# Editing a minibinder against an IS200-like transposase domain

The target was a transposase IS200-like domain-containing protein from Bacillaceae.

Target sequence: MAYEKRNWELGRHYHIFNRKSRRDTLFYKDDDFIFFLNILHATSLKYPFKISAYCLMKNHYHLQIFSNHLPLSPIMEQINKLYARYFNHKYNHSGPLFEDRFKSIPVKDNHGMITLSRYIHYNPVHQKNNRYRTPEVYKWSSYTFYLPSTPANEIPTFLDTTPILNQFQGNEYEKKARYIDWCKY

Starting binder: MDDFFFSQENLTPEEKKNFLKLAKLFVEVLESPDFEEKYREVKEKGLPEVSEEVFERFLKYLERILKNR

Predicted starting complex, target first:
Amino acid sequence: MAYEKRNWELGRHYHIFNRKSRRDTLFYKDDDFIFFLNILHATSLKYPFKISAYCLMKNHYHLQIFSNHLPLSPIMEQINKLYARYFNHKYNHSGPLFEDRFKSIPVKDNHGMITLSRYIHYNPVHQKNNRYRTPEVYKWSSYTFYLPSTPANEIPTFLDTTPILNQFQGNEYEKKARYIDWCKY
Amino acid sequence: MDDFFFSQENLTPEEKKNFLKLAKLFVEVLESPDFEEKYREVKEKGLPEVSEEVFERFLKYLERILKNR
Repeated sequence: MAYEKRNWELGRHYHIFNRKSRRDTLFYKDDDFIFFLNILHATSLKYPFKISAYCLMKNHYHLQIFSNHLPLSPIMEQINKLYARYFNHKYNHSGPLFEDRFKSIPVKDNHGMITLSRYIHYNPVHQKNNRYRTPEVYKWSSYTFYLPSTPANEIPTFLDTTPILNQFQGNEYEKKARYIDWCKY
Repeated sequence: MDDFFFSQENLTPEEKKNFLKLAKLFVEVLESPDFEEKYREVKEKGLPEVSEEVFERFLKYLERILKNR
């Protein structure tokens, strides 16, 4: 079925999800994940957006994303187009890379913000096959930037942890520790 | 770990401007019908606003993605 034209609310966070056609592999090698992250970075320089949480899985991805100035459709179209061109070139793939247009769900409130971030970060723990024991061992998500041990200077420029961490009390270290503990329950 | 686009805390305005130029070149290569020809154009033209070290790292990254074809 074709999707309806979307009504974007500027300044609102959205849950964005997209999947490889036929649930095939979207990311084969570490370089493929790194390339997607580089696309996020390069696109954020052209279109001002911020991501609060992400998780790149073998056959799909999740973003918690916000834009103040532009609807997310052209931003997501650029990201998906560039990744598809890379993938098709590298793997000699023909036809559409993604099954459908990306899905988008607005985040309603502050509780929804932290709950969605937990869902995204725990995706590798709760997936059907090849589950990870804890989210911190999965390197293709934003969870590591919420760990108290991660230096502030290692945060990607497209990533903004503030909307999530400001829901917790304390200094930056304490906010991260409280978020991590909260995610377990 | 050497990502092409670093975590960019404390970048000067000049450094941010230069990374924007590199991001634009990155997109231009990806949009080209012939990646290898575009890569050679970018390498030959250079980007004098960026240090040789930063531009060489950018070129190595592009070369790596093109060779994995």

All structures and binding effects described here were predicted by computer, not measured.

## Trial 1: Asp3 to Asn, Leu30 to Trp

The binder received asparagine in place of Asp3 and tryptophan in place of Leu30. Loop residue Asp3 had grazed target Ile34, while Leu30, in the first helix, had rested on target Phe35 and Leu82.

The pair was predicted to strengthen binding and became the parent sequence. Asn3 packed against target Ile34, and Trp30 spanned target Phe35, Tyr86 and His89, keeping a backbone hydrogen bond to Arg85. The broad indole plausibly suited this aromatic patch, although either edit could have contributed.

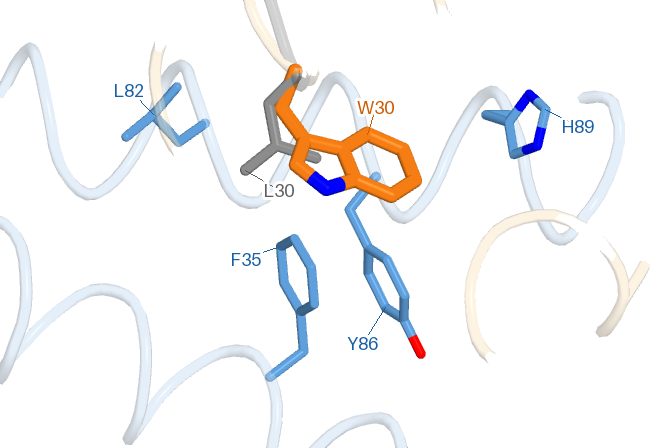
Tryptophan in place of Leu30 near target Phe35, Leu82, Tyr86 and His89, with the old side chain gray, the new one orange and target residues blue. Dashes in these pictures mark polar contacts in a single prediction; only those that persist from model to model count as bonds in the text.

## Trial 2: Phe35 to Ile

The sole edit was isoleucine in place of the binder's Phe35, a second-helix residue lying against target Arg85 and His89.

It was expected to enhance affinity and was carried forward. Ile35 retained only the His89 contact, so the contacts did not explain the gain.

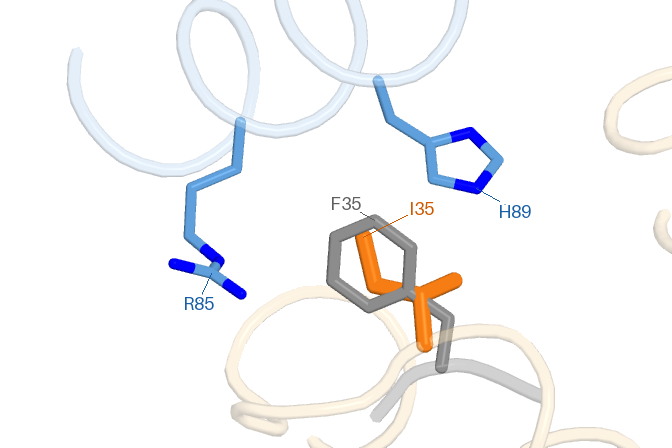
Isoleucine in place of binder Phe35, beside target Arg85 and His89.

## Trial 3: Gln8 to Phe, Trp30 to Leu

This trial put phenylalanine in place of Gln8, a loop residue brushing target Asn153, and leucine in place of Trp30, which packed against target Phe35, Arg85 and Tyr86.

Binding was predicted to weaken greatly, and the parent sequence stood. The binder shifted: Phe8 reached target His41 and Pro156, but Leu30 held only Tyr86, and binder Phe26 left target Ile39 and Ala42. Together with the first trial, this suggested that the indole helped seat the helix.

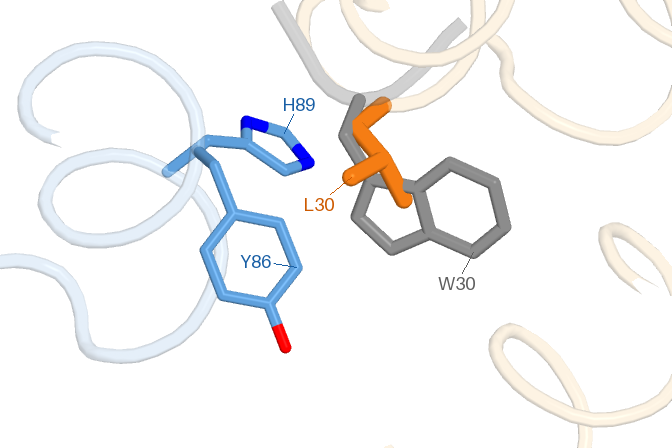
Leucine in place of Trp30, overlaid near target Tyr86 and His89.

## Trial 4: Glu9 to Gly, Val27 to Ile

Next came glycine in place of Glu9 and isoleucine in place of Val27. Glu9 had made a backbone hydrogen bond with target Asn153, and Val27, in the first helix, had touched target Leu82.

Expected to enhance affinity, this variant became the parent sequence. Gly9 lost the bond, but Ile27 added target Lys46, and binder Phe6 replaced Phe5 against target His41. A longer hydrophobic side chain and a more flexible loop may both have helped.

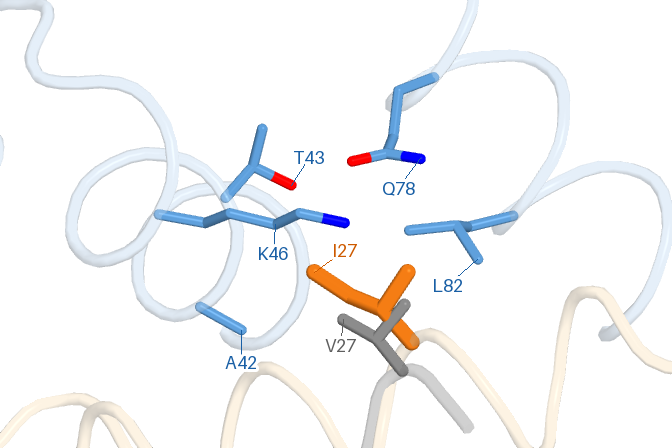
Isoleucine in place of Val27, among target Ala42, Lys46, Gln78 and Leu82.

## Trial 5: Phe6 to Leu, Phe26 to Met

The edits were leucine in place of Phe6 and methionine in place of Phe26. Loop residue Phe6 had covered target Asn38, His41 and Ala42; first-helix Phe26 had covered target Phe35, Ile39 and Ala42.

A large reduction in affinity was expected, so neither was kept. Leu6 found no stable contact, and Met26 touched only target Phe35 and Asn38. Removing two rings from the same target helix probably cost too much packing.

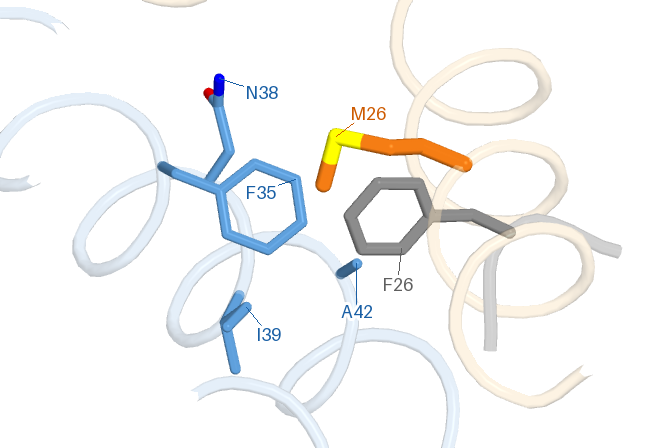
Methionine in place of Phe26, facing target Phe35, Asn38, Ile39 and Ala42.

## Trial 6: Phe19 to Met, Leu20 to Phe, Ser32 to Leu

This variant carried methionine in place of Phe19, phenylalanine in place of Leu20 and leucine in place of Ser32. In the first helix, Phe19 had grazed target Leu45 and Leu20 had packed against it; Ser32's backbone had bonded to target Arg85.

The combination was predicted to weaken binding and was dropped. Leu32 kept the bond, but Met19 and Phe20 only skimmed target Leu45, perhaps reflecting a poorer fit there.

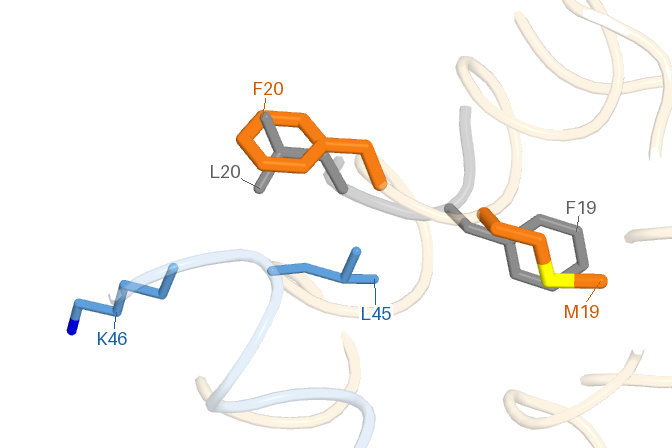
Methionine in place of Phe19 and phenylalanine in place of Leu20, near target Leu45 and Lys46.

## Trial 7: Lys24 to Asp, Glu36 to Leu, Ile65 to Ser

The binder took aspartate in place of Lys24, leucine in place of Glu36 and serine in place of Ile65. Lys24 had no stable contact, second-helix Glu36 had hydrogen-bonded to target His89, and third-helix Ile65 had touched target Phe35 and Tyr86.

Binding was predicted to strengthen, and all three entered the parent sequence. Asp24 lay near target Lys46, possibly a better charge match. Leu36 packed against target His89, and Ser65 kept only target Phe35, which binder Tyr61 now also touched. No single edit could be credited.

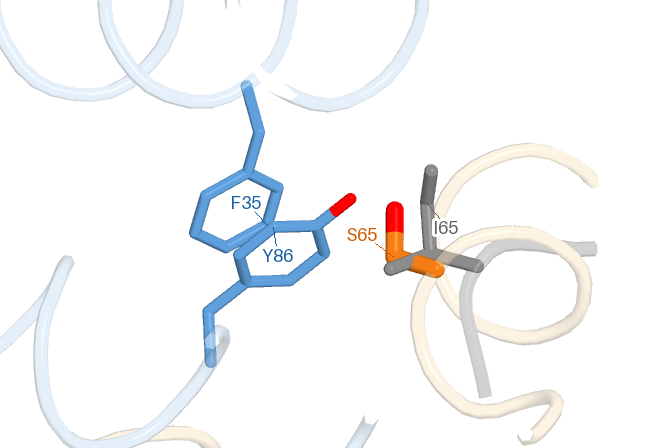
Serine in place of Ile65, beside target Phe35 and Tyr86.

## Trial 8: Phe4 to Val, Phe6 to Leu, Asp24 to Tyr

Here the edits were valine in place of Phe4, leucine in place of Phe6 and tyrosine in place of Asp24. Phe4 had rested on target Ile34 and Leu37, Phe6 on Asn38, His41 and Ala42, and Asp24 had brushed Lys46.

The variant was expected to reduce affinity sharply and was discarded. The binder moved, Val4 and Tyr24 lacked stable contacts, and Leu6 only skimmed the target. The loop apparently relied on its aromatic rings for purchase.

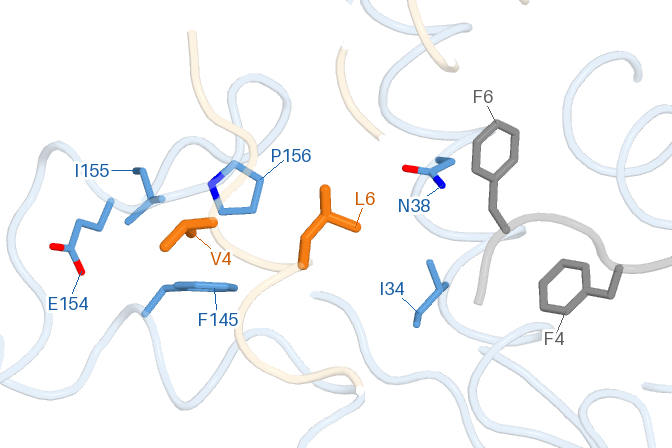
Valine in place of Phe4 and leucine in place of Phe6, overlaid near target Ile34, Asn38, Phe145 and Pro156.

## Trial 9: Leu20 to Lys, Ser65 to Val

This trial paired lysine in place of Leu20, which packed against target Leu45 and Lys46, with valine in place of Ser65, which touched target Phe35.

Predicted binding was essentially unchanged, and the parent sequence was retained. Lys20 only grazed target Leu45, while Val65 added Tyr86. The effects may have cancelled, or both positions were tolerant.

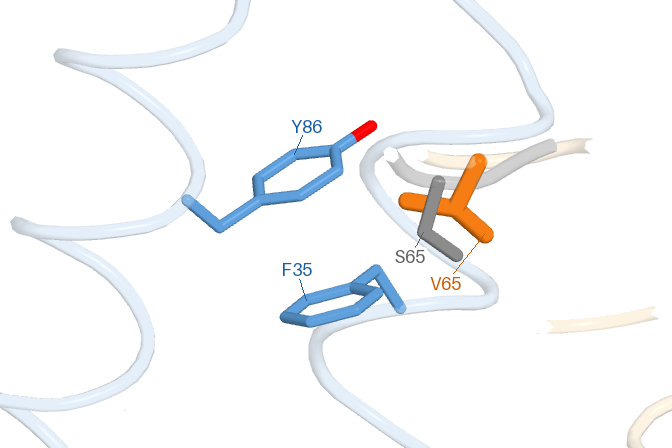
Valine in place of Ser65, beside target Phe35 and Tyr86.

## Trial 10: Ser7 to Pro, Ala23 to Asp, Ser32 to Asn

The binder received proline in place of Ser7, aspartate in place of Ala23 and asparagine in place of Ser32. The serines had made backbone hydrogen bonds to target His41 and Arg85, respectively; first-helix Ala23 had nestled against target Ala42 and Leu45.

These edits were predicted to weaken binding severely and were abandoned. No reliable binding arrangement emerged, leaving the cause uncertain. Aspartate may have forced a charge into a snug nonpolar site, and proline, lacking an amide hydrogen, may have disrupted the loop's bonding.

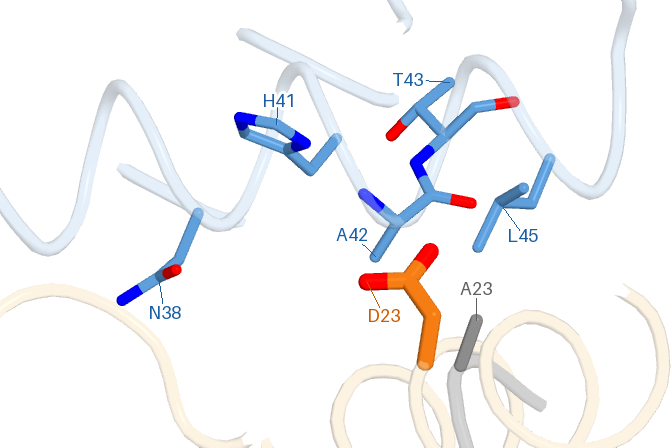
Aspartate in place of Ala23, superimposed on the parent's pose near target His41, Ala42 and Leu45.

## Trial 11: Gln8 to Arg, Arg69 to Leu

The edits were arginine in place of Gln8, which brushed target Glu154 through Thr157, and leucine in place of the terminal Arg69, which lay against target Lys90.

Affinity was expected to fall, so the parent sequence stayed. Arg8 and Leu69 merely grazed target Thr157 and Lys29, respectively, and binder Phe4 left target Leu37. Both ends of the binder seemed to have loosened.

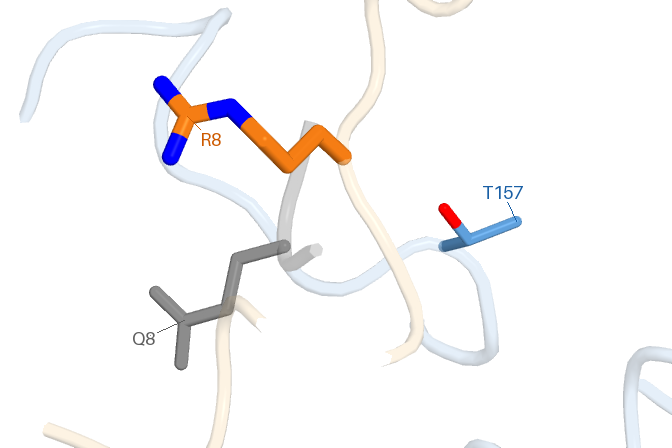
Arginine in place of Gln8, overlaid near target Thr157.

## Trial 12: Gln8 to Glu, Leu36 to Phe

Next were glutamate in place of the lightly engaged Gln8 and phenylalanine in place of Leu36, which packed against target His89.

This pair was predicted to weaken binding and was not kept. Glu8 skimmed target His41 and Thr157, Phe36 still met His89, and binder Tyr61 left target Phe35. Repulsion between Glu8 and target Glu154 was one possible cause.

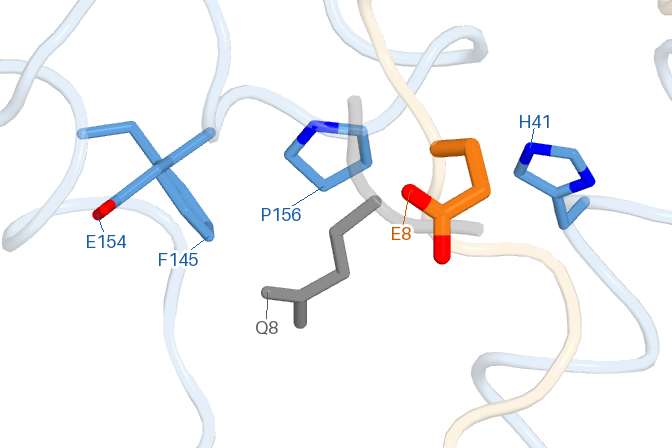
Glutamate in place of Gln8, near target His41, Phe145, Glu154 and Pro156.

## Trial 13: Tyr61 to Met, Leu66 to Asp

The third helix received methionine in place of Tyr61 and aspartate in place of Leu66. Tyr61 had packed against target Phe35 and Asn38, hydrogen-bonding to the latter, and Leu66's backbone had bonded to target His89.

A large loss of affinity was expected, and the parent sequence stood. Both new residues made only glancing contact, the binder shifted, and its Phe4 and Phe6 lost packing. The ring, the leucine or both had probably braced the interface.

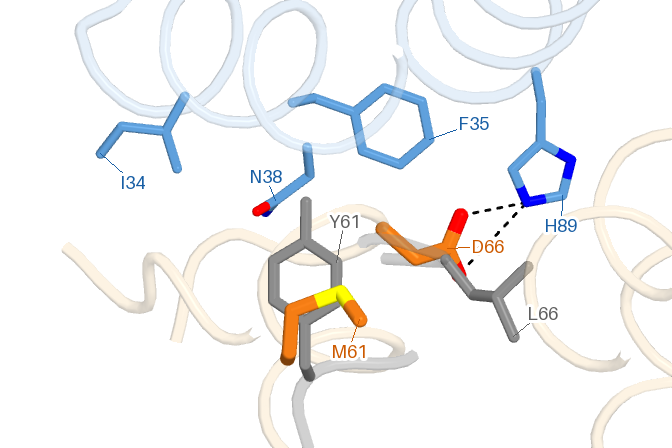
Methionine in place of Tyr61 and aspartate in place of Leu66, near target Ile34, Phe35, Asn38 and His89.

## Trial 14: Leu11 to Met, Leu36 to Tyr

This variant had methionine in place of Leu11, a loop residue against target Thr157, and tyrosine in place of Leu36, which rested on target His89.

Binding was predicted to weaken, and the edits were dropped. Tyr36 both packed against and hydrogen-bonded to target His89, but Met11 had no stable contact. That loss may have outweighed the bond, or position 36 may have disfavored a ring, as Phe36 also hinted.

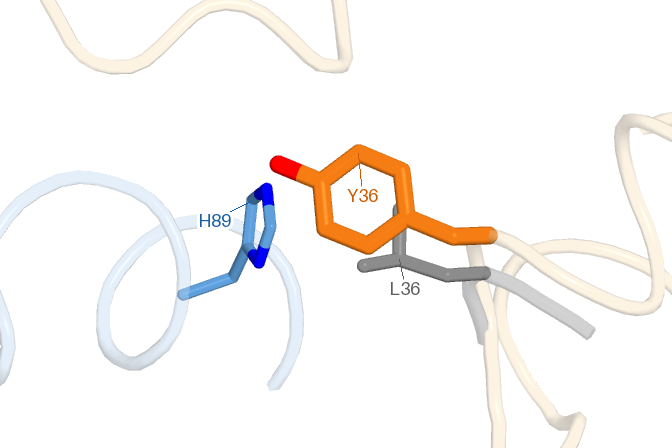
Tyrosine in place of Leu36, beside target His89.

## Trial 15: Glu41 to Lys, Ser65 to Phe

The binder took lysine in place of Glu41, a second-helix residue without stable target contact, and phenylalanine in place of Ser65, which touched target Phe35.

Affinity was expected to stay about level, and the parent sequence was retained. Lys41 remained unengaged. Phe65 spread over target Asp31, Ile34, Phe35 and Tyr86, but binder Tyr61 left target Phe35, suggesting that one contact had been traded for others.

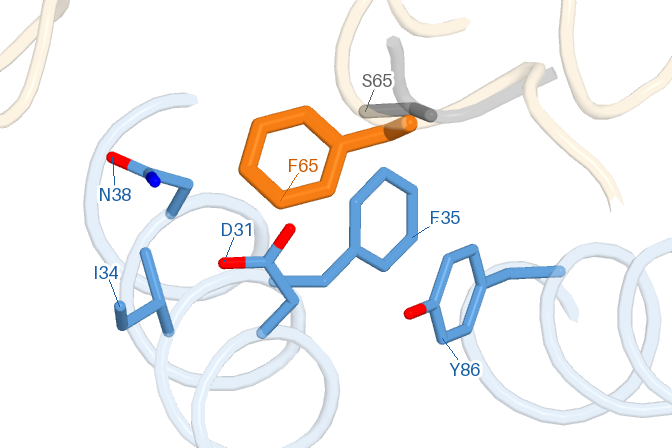
Phenylalanine in place of Ser65, among target Asp31, Ile34, Phe35 and Tyr86.

## Trial 16: Asn3 to Asp, Phe5 to Leu, Phe26 to Met

The edits were aspartate in place of Asn3, leucine in place of Phe5 and methionine in place of Phe26. Asn3 had packed against target Ile34, Phe5 had grazed Asn38, and Phe26 had covered Phe35, Ile39 and Ala42.

Little change in binding was predicted, and none was adopted. Asp3 approached the like-charged target Asp31, but it and Leu5 gained backbone bonds to target Asn38. Met26 again touched target Phe35 and Asn38. Its tolerance here pointed to Leu6 as the likelier problem in trial 5.

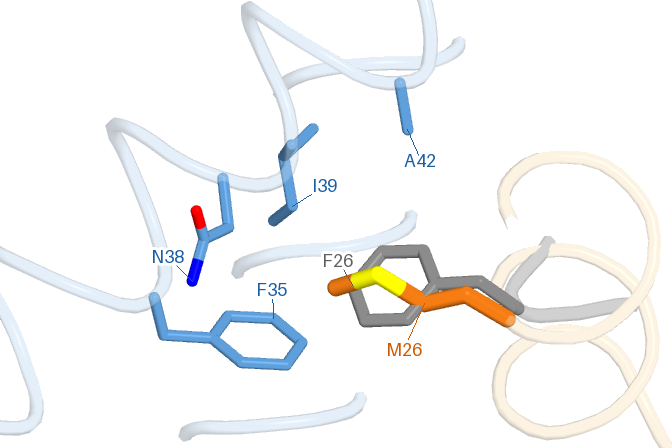
Methionine in place of Phe26, facing target Phe35, Asn38, Ile39 and Ala42.

## Trial 17: Leu20 to Lys, Tyr61 to Phe

This trial combined lysine in place of Leu20, which lay against target Leu45 and Lys46, with phenylalanine in place of Tyr61, which touched target Phe35 and hydrogen-bonded to Asn38.

The pair was expected to enhance affinity and became the parent sequence. Lys20 packed against target Leu45, and Phe61 against Phe35 and Asn38 without the bond. The N-terminal loop rearranged: binder Met1 settled on target Asp31 and Ile34, Phe5 took over His41, and Phe6 moved to Leu37, Phe145, Pro156 and Phe158. Lys20 had brought no gain in trial 9, so losing the hydroxyl may have favored this arrangement.

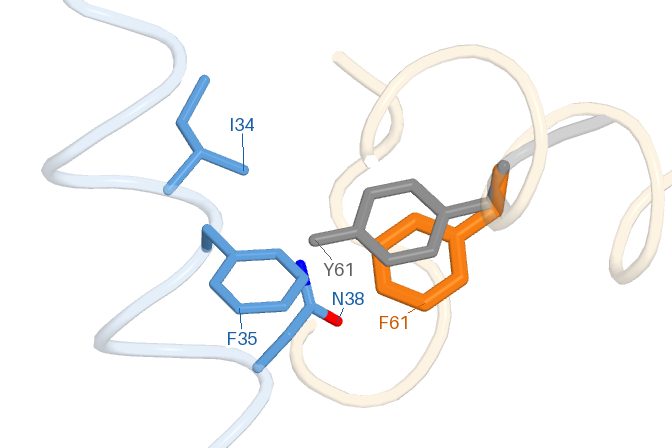
Phenylalanine in place of Tyr61, near target Ile34, Phe35 and Asn38.

## The resulting design

The best design came from trial 17 and accumulated the edits of trials 1, 2, 4, 7 and 17. Its interface was modelled confidently, and it was predicted to bind far more strongly than the starting binder.

Final sequence: MDNFFFSQGNLTPEEKKNFKKLADLFIEVWESPDILEKYREVKEKGLPEVSEEVFERFLKFLERSLKNR

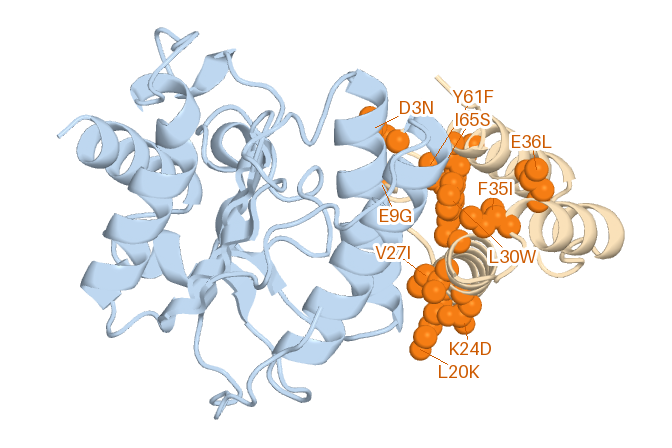
The final complex, with the target pale blue, the binder pale orange and side chains differing from the start as orange spheres.

## What the target wanted from a binder

The predictions favored aromatic and nonpolar cover along the target helix bearing Phe35, Asn38, Ala42 and Leu45. On the binder, this meant tryptophan at 30, bridging to target Tyr86 and His89, a ring at 61 that needed no hydroxyl, a bulky hydrophobe at 26, isoleucine at 27 and a small alanine at 23. They also favored phenylalanine in the N-terminal loop, especially at 6, and aliphatic side chains at 35 and 36. Backbone hydrogen bonds to target Asn38, His41, Arg85 and His89, and a salt bridge from binder Arg64 to target Asp31, completed the modelled interface.

Binder position 65 appeared tolerant, and extra contacts there brought no predicted gain. Although these edits were tried only in combinations, the predictions argued against leucine at 6 or 30, proline at 7, aspartate at 23 or 66, methionine at 61, rings at 36 and charges at 8.